Mutating a minibinder against mycothiol acetyltransferase

An arginine stood out at this site on the N-acetyltransferase domain of Mycolicibacterium smegmatis mycothiol acetyltransferase, since every strand of the 65-residue starting minibinder reached it. All structures and binding effects here were model predictions, and experiments might show otherwise.

Target sequence: TEWRTGLTGAQQAEIRALIDAATTHDGVAPVGDQVLRELGRDRTRHLLTTDDDRVVGYLNLAPAEGDDPAMAELVVHPQARRRGIGAAMARTALAEGGPGARIWAHGNIAAAQAMASSLRLVVVRELLQMRRPLT

Starting binder: MLSPNEEEVVFEWDGEEHEIPLPRDATQEEKKEAIMKVIRELGGDEEDLDFTLDNADQELKLPPQ

A model of the two together, with the target as the first chain:
């Protein structure tokens, strides 16, 4: 688990594949579109976890700006879950991001709930969609 | 200014984002009722109140010390 700058094209491709695998498995993208745009830049911090020379975890940490807190979004490969990787990356990012740093959990899937429980995180904000029933 | 046991529930209606402080343990029904109250206050009609809540993205942090 290491912070990286200057992600190579190969690293970016691995991270995109990891995100795609998680999206397919979970039915919801684990990171927002802005994270994808940040992969080729060093405006945010990049944290990678590897296993057998494969990227199995990625975390993007946007630093605090003005009144906006530091914000992390992360993904662990579905086949590498239940090994504490998500919690370890989240703990590292929360320490780096400072007081008030947040994790954005897209879709609040079971893996995100397990990570939040392990670190005893609390919900600060929920973003809800209202949908009219079709029937 | 949230109390330690509160979260902000966020929704979009009529092109604007709205935030409601609620207890962290509020039920989905309580969240819907709070949202309905805001929509009524903003002039929504009965058709605007016919919805379900979906896809709760969450922002998480370490608890206060």

That arginine, Arg125, lay on a long target strand running from Val122 to Arg131. The binder's first and third strands made backbone hydrogen bonds along it, while Glu17 and Glu19 on its second strand formed salt bridges with the arginine. Hydrophobic binder side chains gathered around target Leu128 and Met130. Each candidate added mutations to the working design, the best binder up to that point.

1. Glu19Gln in the second strand and Glu59Asp in the third gave a far poorer predicted binder than the starting design. Gln19 lost the salt bridge to target Arg125. The shorter Asp59 kept its bridge to target Arg102 but exchanged contact with Met71 for Trp104. Weaker charge pairing and altered packing may both have mattered, and neither mutation was kept.

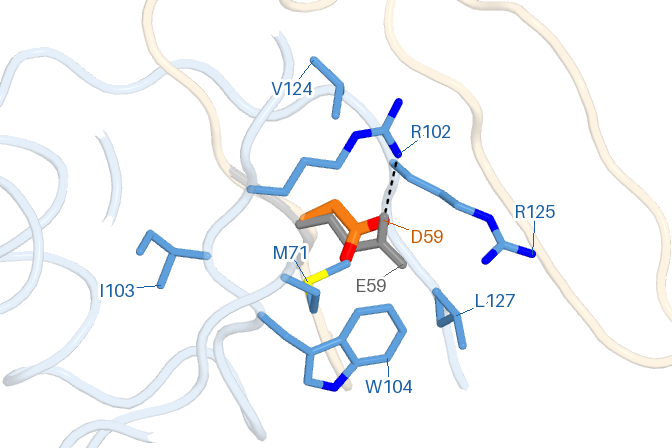
Binder Glu59Asp, with the old side chain in gray, the new one in orange and target residues including Met71, Arg102 and Trp104 in blue. Each close-up shows one of several predicted models, with close polar atoms joined by dashes; the text follows the consensus of the predictions, so the two can differ.

2. With Glu47Arg in a loop and Glu59Ile, predicted binding was essentially unchanged. Position 47 went from grazing target Arg132 to a backbone hydrogen bond with it. Ile59 gave up the target's Arg102 salt bridge and Met71 contact but lay against Trp104 and Val124, so new contacts may have offset the lost ones. The starting design stayed.

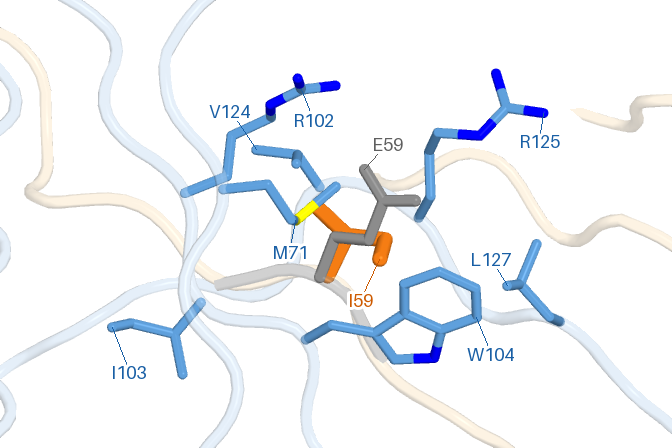
Binder Glu59Ile beside target Met71, Arg102, Trp104 and Val124.

3. Asp54Glu and Asp57Gly, both in the third strand, improved predicted binding. The longer Glu54 kept the salt bridge to target Arg131 and also packed against it. Gly57 shed the aspartate's contacts with target Trp104, His106 and Gly107 but retained backbone pairing with Leu127. Between them, binder Ala56 gained a backbone hydrogen bond to target Gly107, and binder Asn55 reached target Asn108 and Glu126. Glycine's flexibility may have let the strand settle, though neither mutation was tested alone. Both entered the working design.

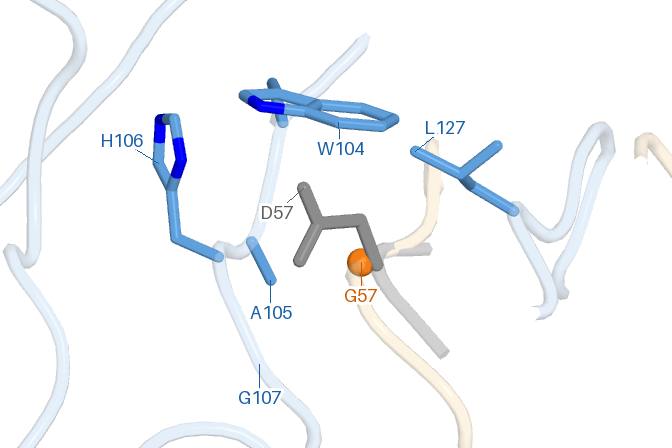
Binder Asp57Gly near target Trp104, His106, Gly107 and Leu127.

4. The candidate carrying Phe51Leu, Gly57Met and Leu62Arg ranked worse. Met57 reached target Trp104, but the smaller Leu51, in a loop, lost the phenylalanine's packing against target Met130. Arg62, just past the third strand, stayed against target Leu94 and left Leu121. The lost hydrophobic contacts or the loss of glycine's flexibility could have been responsible.

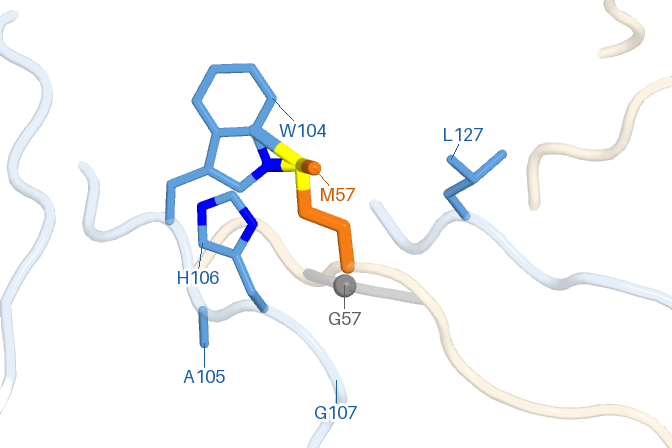
Binder Gly57Met with target Trp104, Gly107 and Leu127.

5. Val10Leu, Glu17Gln and Leu53Glu, one in each strand, brought a predicted loss. Leu10 touched the same target residues as valine, whereas Gln17 lost the salt bridge to target Arg125. Glu53 still lay against target Leu128, placing a charge on a hydrophobic side chain, which was plausibly costly because a carboxylate resists being stripped of water.

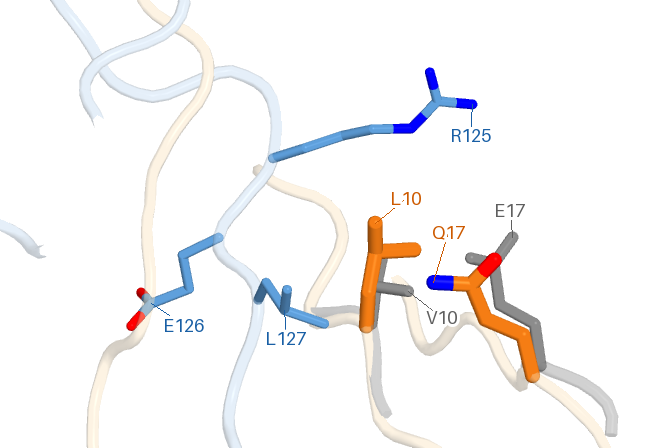
Binder Val10Leu and Glu17Gln alongside target Arg125, Glu126 and Leu127.

6. Asn55Thr, Glu59His and Lys61Ala, all in the third strand, made a better predicted binder. Thr55 preserved the contact with target Asn108 and the hydrogen bond to Glu126. His59 sat among target Met71, Arg102, Trp104 and Arg125, with a hydrogen bond to Arg102 replacing the salt bridge. Ala61 maintained lysine's contacts with target Val122 and Val124. Nearby, binder Pro63 gained contact with target Val122, and binder Leu62 left target Leu94. These modest shifts did not single out a cause. All three mutations were carried into the working design.

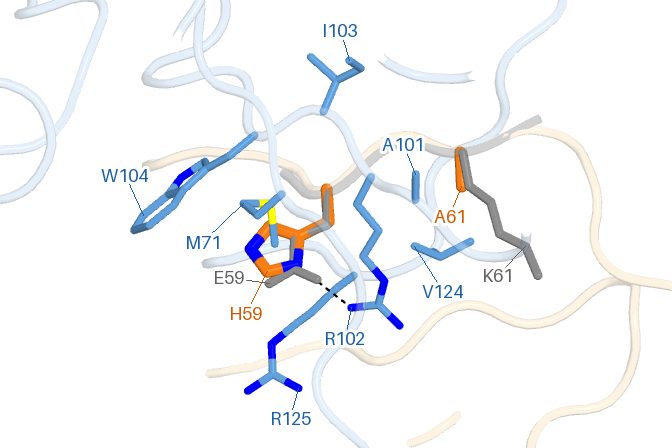
Binder Glu59His and Lys61Ala among target Met71, Arg102, Trp104, Val124 and Arg125.

7. Leu2Met, Phe11His and Leu62Ala sharply reduced predicted binding. Position 2 had little target contact before or after. The more polar His11, in the first strand, no longer covered target Met130, and the small Ala62 scarcely reached target Leu121. Binder Glu8 also lost its backbone hydrogen bond to target Val124, suggesting that the first strand loosened as hydrophobic packing was removed.

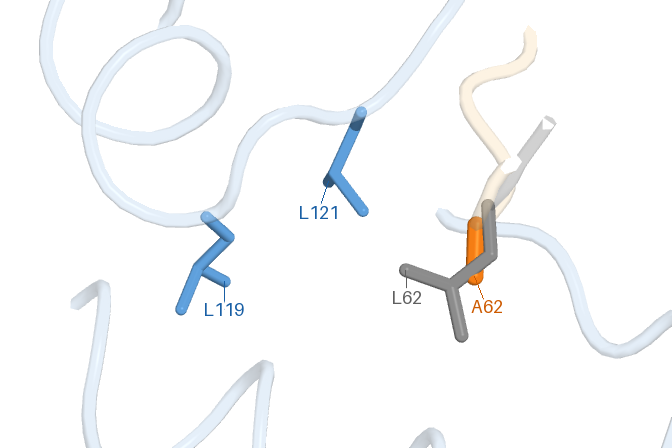
Binder Leu62Ala near target Leu119 and Leu121.

8. Met36Lys in the helix and Gln58Leu in the third strand left the ranking about level. Neither residue at 36 made lasting contact with the target. Leu58 kept its backbone pairing with target Ala105 and added packing against Ile109 and Glu126, while binder Thr55 shifted from target Asn108 to Ile109. The rearrangement brought no evident benefit and was not adopted.

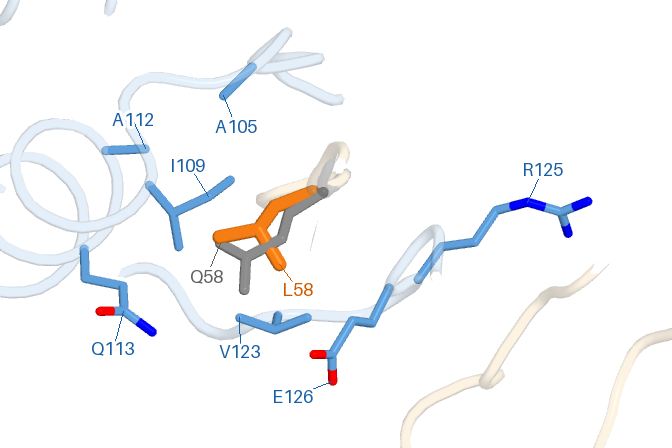
Binder Gln58Leu amid target Ala105, Ile109, Val123 and Glu126.

9. After Glu19Arg and Thr55Ile, predicted binding was about the same. Arg19 put a positive charge near target Arg125 in place of a salt bridge, and binder Glu17 lost its bridge too. Ile55 packed against target Glu126 but could not hydrogen-bond to it, a role that binder Gln58 took up. The second strand's salt bridges therefore seemed dispensable in this setting.

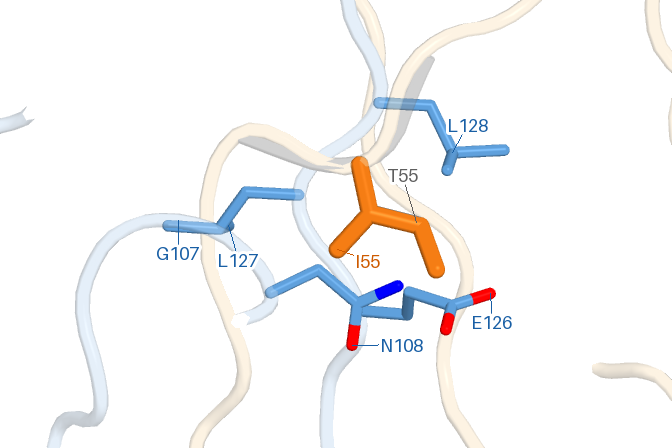
Binder Thr55Ile next to target Asn108 and Glu126.

10. The combination of Lys31Trp, Glu54Gln and Gly57Thr was far inferior by the score. Trp31, on the helix, packed against target Glu126 and Leu128 but lacked lysine's salt bridge to Glu126. Gln54 lost both its salt bridge and its packing with target Arg131. Thr57 added contact with target Trp104. Broken charge pairs were a likely cost, although a branched residue replacing glycine may also have contributed.

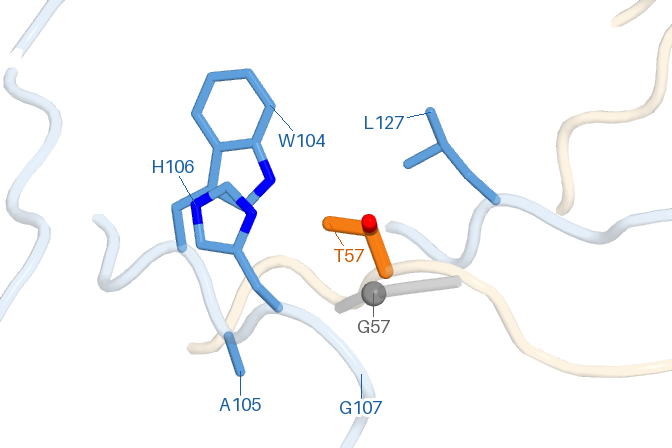
Binder Gly57Thr beside target Trp104, His106 and Leu127.

11. Glu17Leu and Leu60Tyr produced no clear predicted gain or loss. Leu17 let go of target Arg125. In the third strand, Tyr60 kept leucine's contacts with target Ile103, Ala116, Leu121 and Val123 and added Ala105. This hydrophobic patch apparently had room for a ring, but the working design retained leucine.

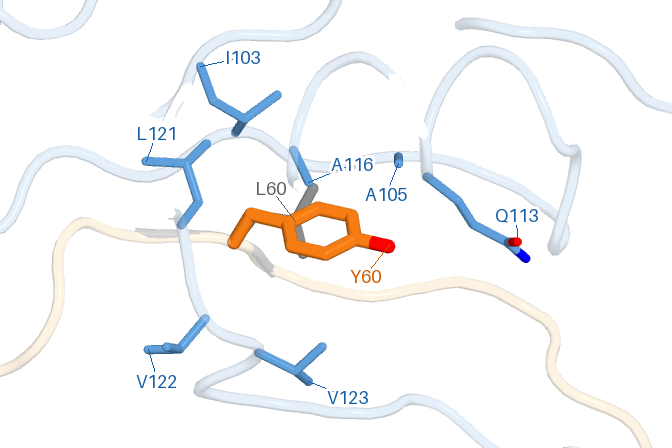
Binder Leu60Tyr among target Ile103, Ala105, Ala116, Leu121 and Val123.

12. Glu8Lys, Arg24Gln and Glu54Leu caused a large predicted loss. Lys8 and Leu54 kept their backbone pairing but forfeited salt bridges to target Arg125 and Arg131, respectively. Gln24, in a loop, still hydrogen-bonded to the target backbone but no longer packed against Val122 and Val123. As in candidate 10, removing the acid at 54 accompanied a steep drop, which suggested, without isolating it, a role for that charge.

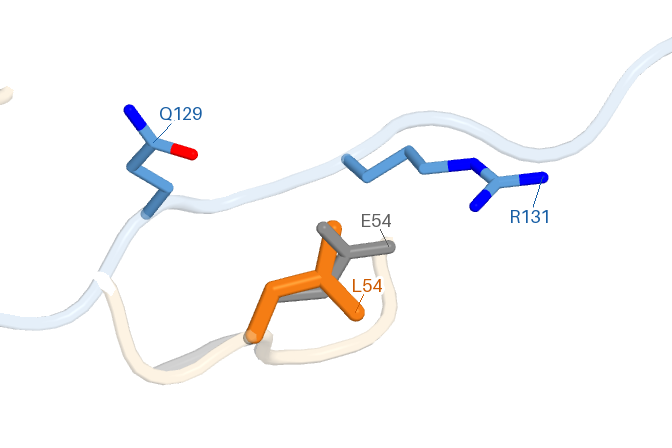
Binder Glu54Leu with target Gln129 and Arg131.

13. Pairing Glu7Asp with Leu62Met gave a poorer predicted binder. Asp7, in the first strand, remained against target Val123 and Val124 and close to the like charge of Glu126. Met62 kept contact with target Leu121 and added Leu94. The contacts did not explain the decline.

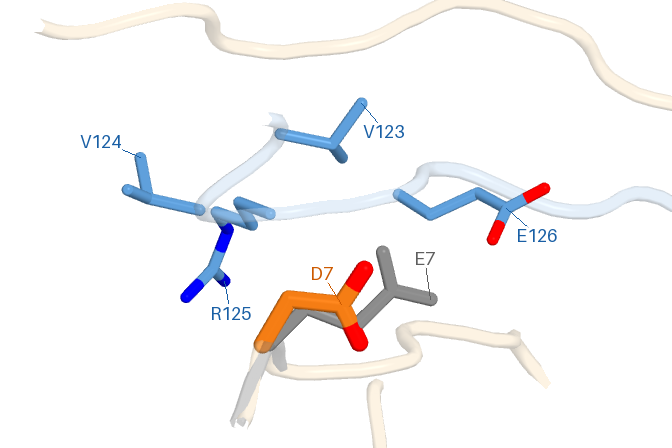
Binder Glu7Asp near target Val123, Val124 and Glu126.

14. Glu19Gln and Asp48Glu ranked about even with the working design. Gln19 replaced its salt bridge to target Arg125 with a hydrogen bond, and Glu48, in a loop, only brushed target Arg132, with which aspartate had formed a salt bridge. Neither charge pair appeared essential here, so Glu19Gln, also present in candidate 1, was not invariably costly.

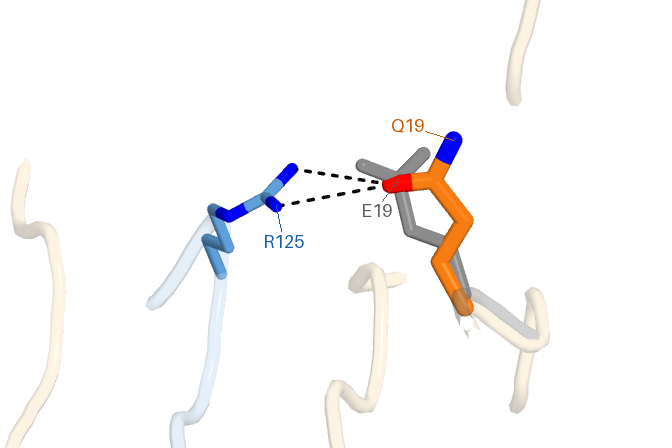
Binder Glu19Gln facing target Arg125.

15. With Val10Glu, Ile35Leu and His59Tyr, predicted binding was greatly reduced. Glu10 traded valine's packing against target Arg125 for a salt bridge, while binder Glu8 and Glu17 lost theirs. Leu35, on the helix, made fuller contact with target Leu128 and Met130. Tyr59 kept histidine's packing but lost the hydrogen bond to target Arg102. That loss, or crowding of acids around Arg125, may have outweighed the added contacts.

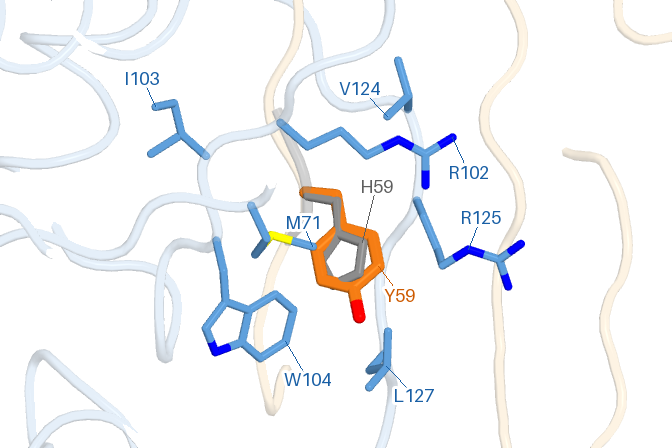
Binder His59Tyr among target Met71, Arg102, Trp104 and Arg125.

16. His59Asp and Leu62Phe left predicted binding roughly unchanged. Asp59 formed a salt bridge with target Arg102 and lost contact with Met71, while Phe62 spanned target Leu121 and Leu94. Aspartate had also appeared at 59 in candidate 1, so its effect may have depended on the surrounding sequence or been balanced here by the phenylalanine.

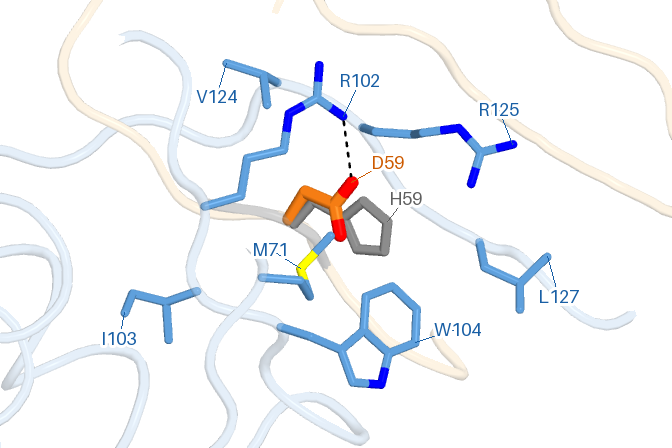
Binder His59Asp with target Met71, Arg102 and Trp104.

17. The candidate with Glu7Asp, Glu19Ile and Glu47Trp was inferior by the score. Asp7 again kept its contacts, and Trp47 gained a backbone hydrogen bond to target Arg132. Ile19 hardly met target Arg125, and the salt bridges from binder positions 17 and 19 disappeared. Because candidate 9 had tolerated losing those bridges, suspicion fell partly on Glu7Asp, shared with candidate 13 but never tested alone.

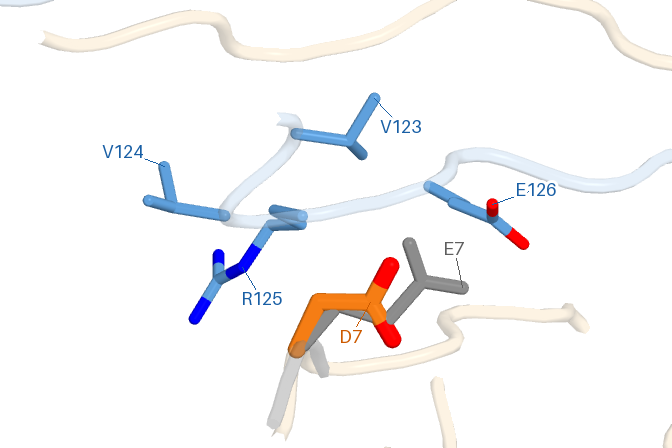
Binder Glu7Asp alongside the target stretch from Val123 to Glu126.

18. Glu8Asp and Glu17Asp made no appreciable difference to the ranking. Both shortened acids lost their salt bridges to target Arg125, while Asp8 preserved backbone pairing with target Val124 and Glu126. Individual bridges to this arginine again seemed to add little, and the working design stood.

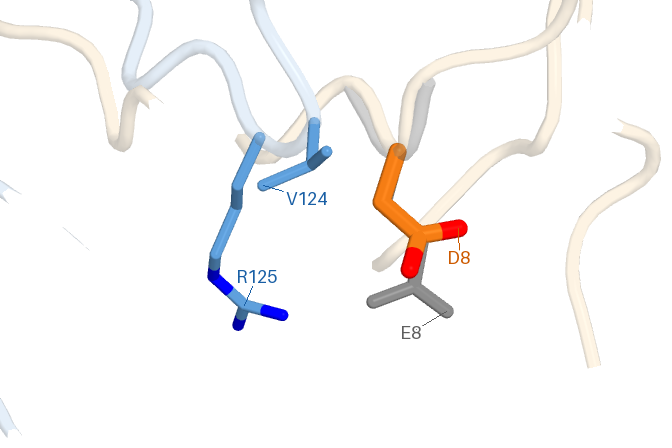
Binder Glu8Asp beside target Val124 and Arg125.

The best design overall was candidate 6, a better predicted binder than the start, with a confidently modelled interface. It carried Asp54Glu, Asn55Thr, Asp57Gly, Glu59His and Lys61Ala, all in the third strand.

Final binder: MLSPNEEEVVFEWDGEEHEIPLPRDATQEEKKEAIMKVIRELGGDEEDLDFTLETAGQHLALPPQ

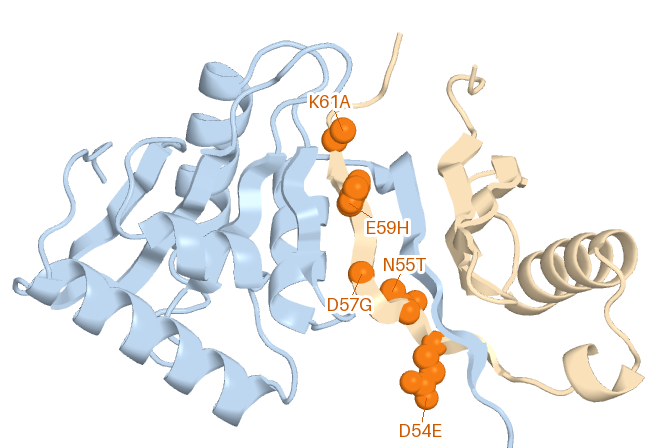
The final complex, with the target in pale blue, the binder in pale orange and side chains that differ from the start as orange spheres.

The predictions favored a binder whose first and third strands paired with the target backbone from Val122 to Arg131, with the third also bonding to target Ile103, Ala105 and Gly107. Side-chain preferences remained inferences, since mutations always came in groups. Hydrophobic cover appeared useful, with binder Phe11 and Phe51 over target Met130, binder Leu53 over target Leu128, binder Val10 against target Arg125 and Leu127, and leucine or an aromatic ring at binder 60 and 62 near target Leu121. Also favored were an acid at binder 54 facing target Arg131, lysine at 31 facing target Glu126, and glycine at 57. Histidine at 59 combined packing with a hydrogen bond to target Arg102, though other side chains were sometimes tolerated there.

The predictions argued against shrinking those hydrophobic residues or making them polar, removing the charges at binder 31 and 54, enlarging Gly57, and perhaps shortening Glu7. Target Arg125, for all its prominence, could often spare individual salt bridges, and a further acid beside it at binder 10 came with a large predicted loss.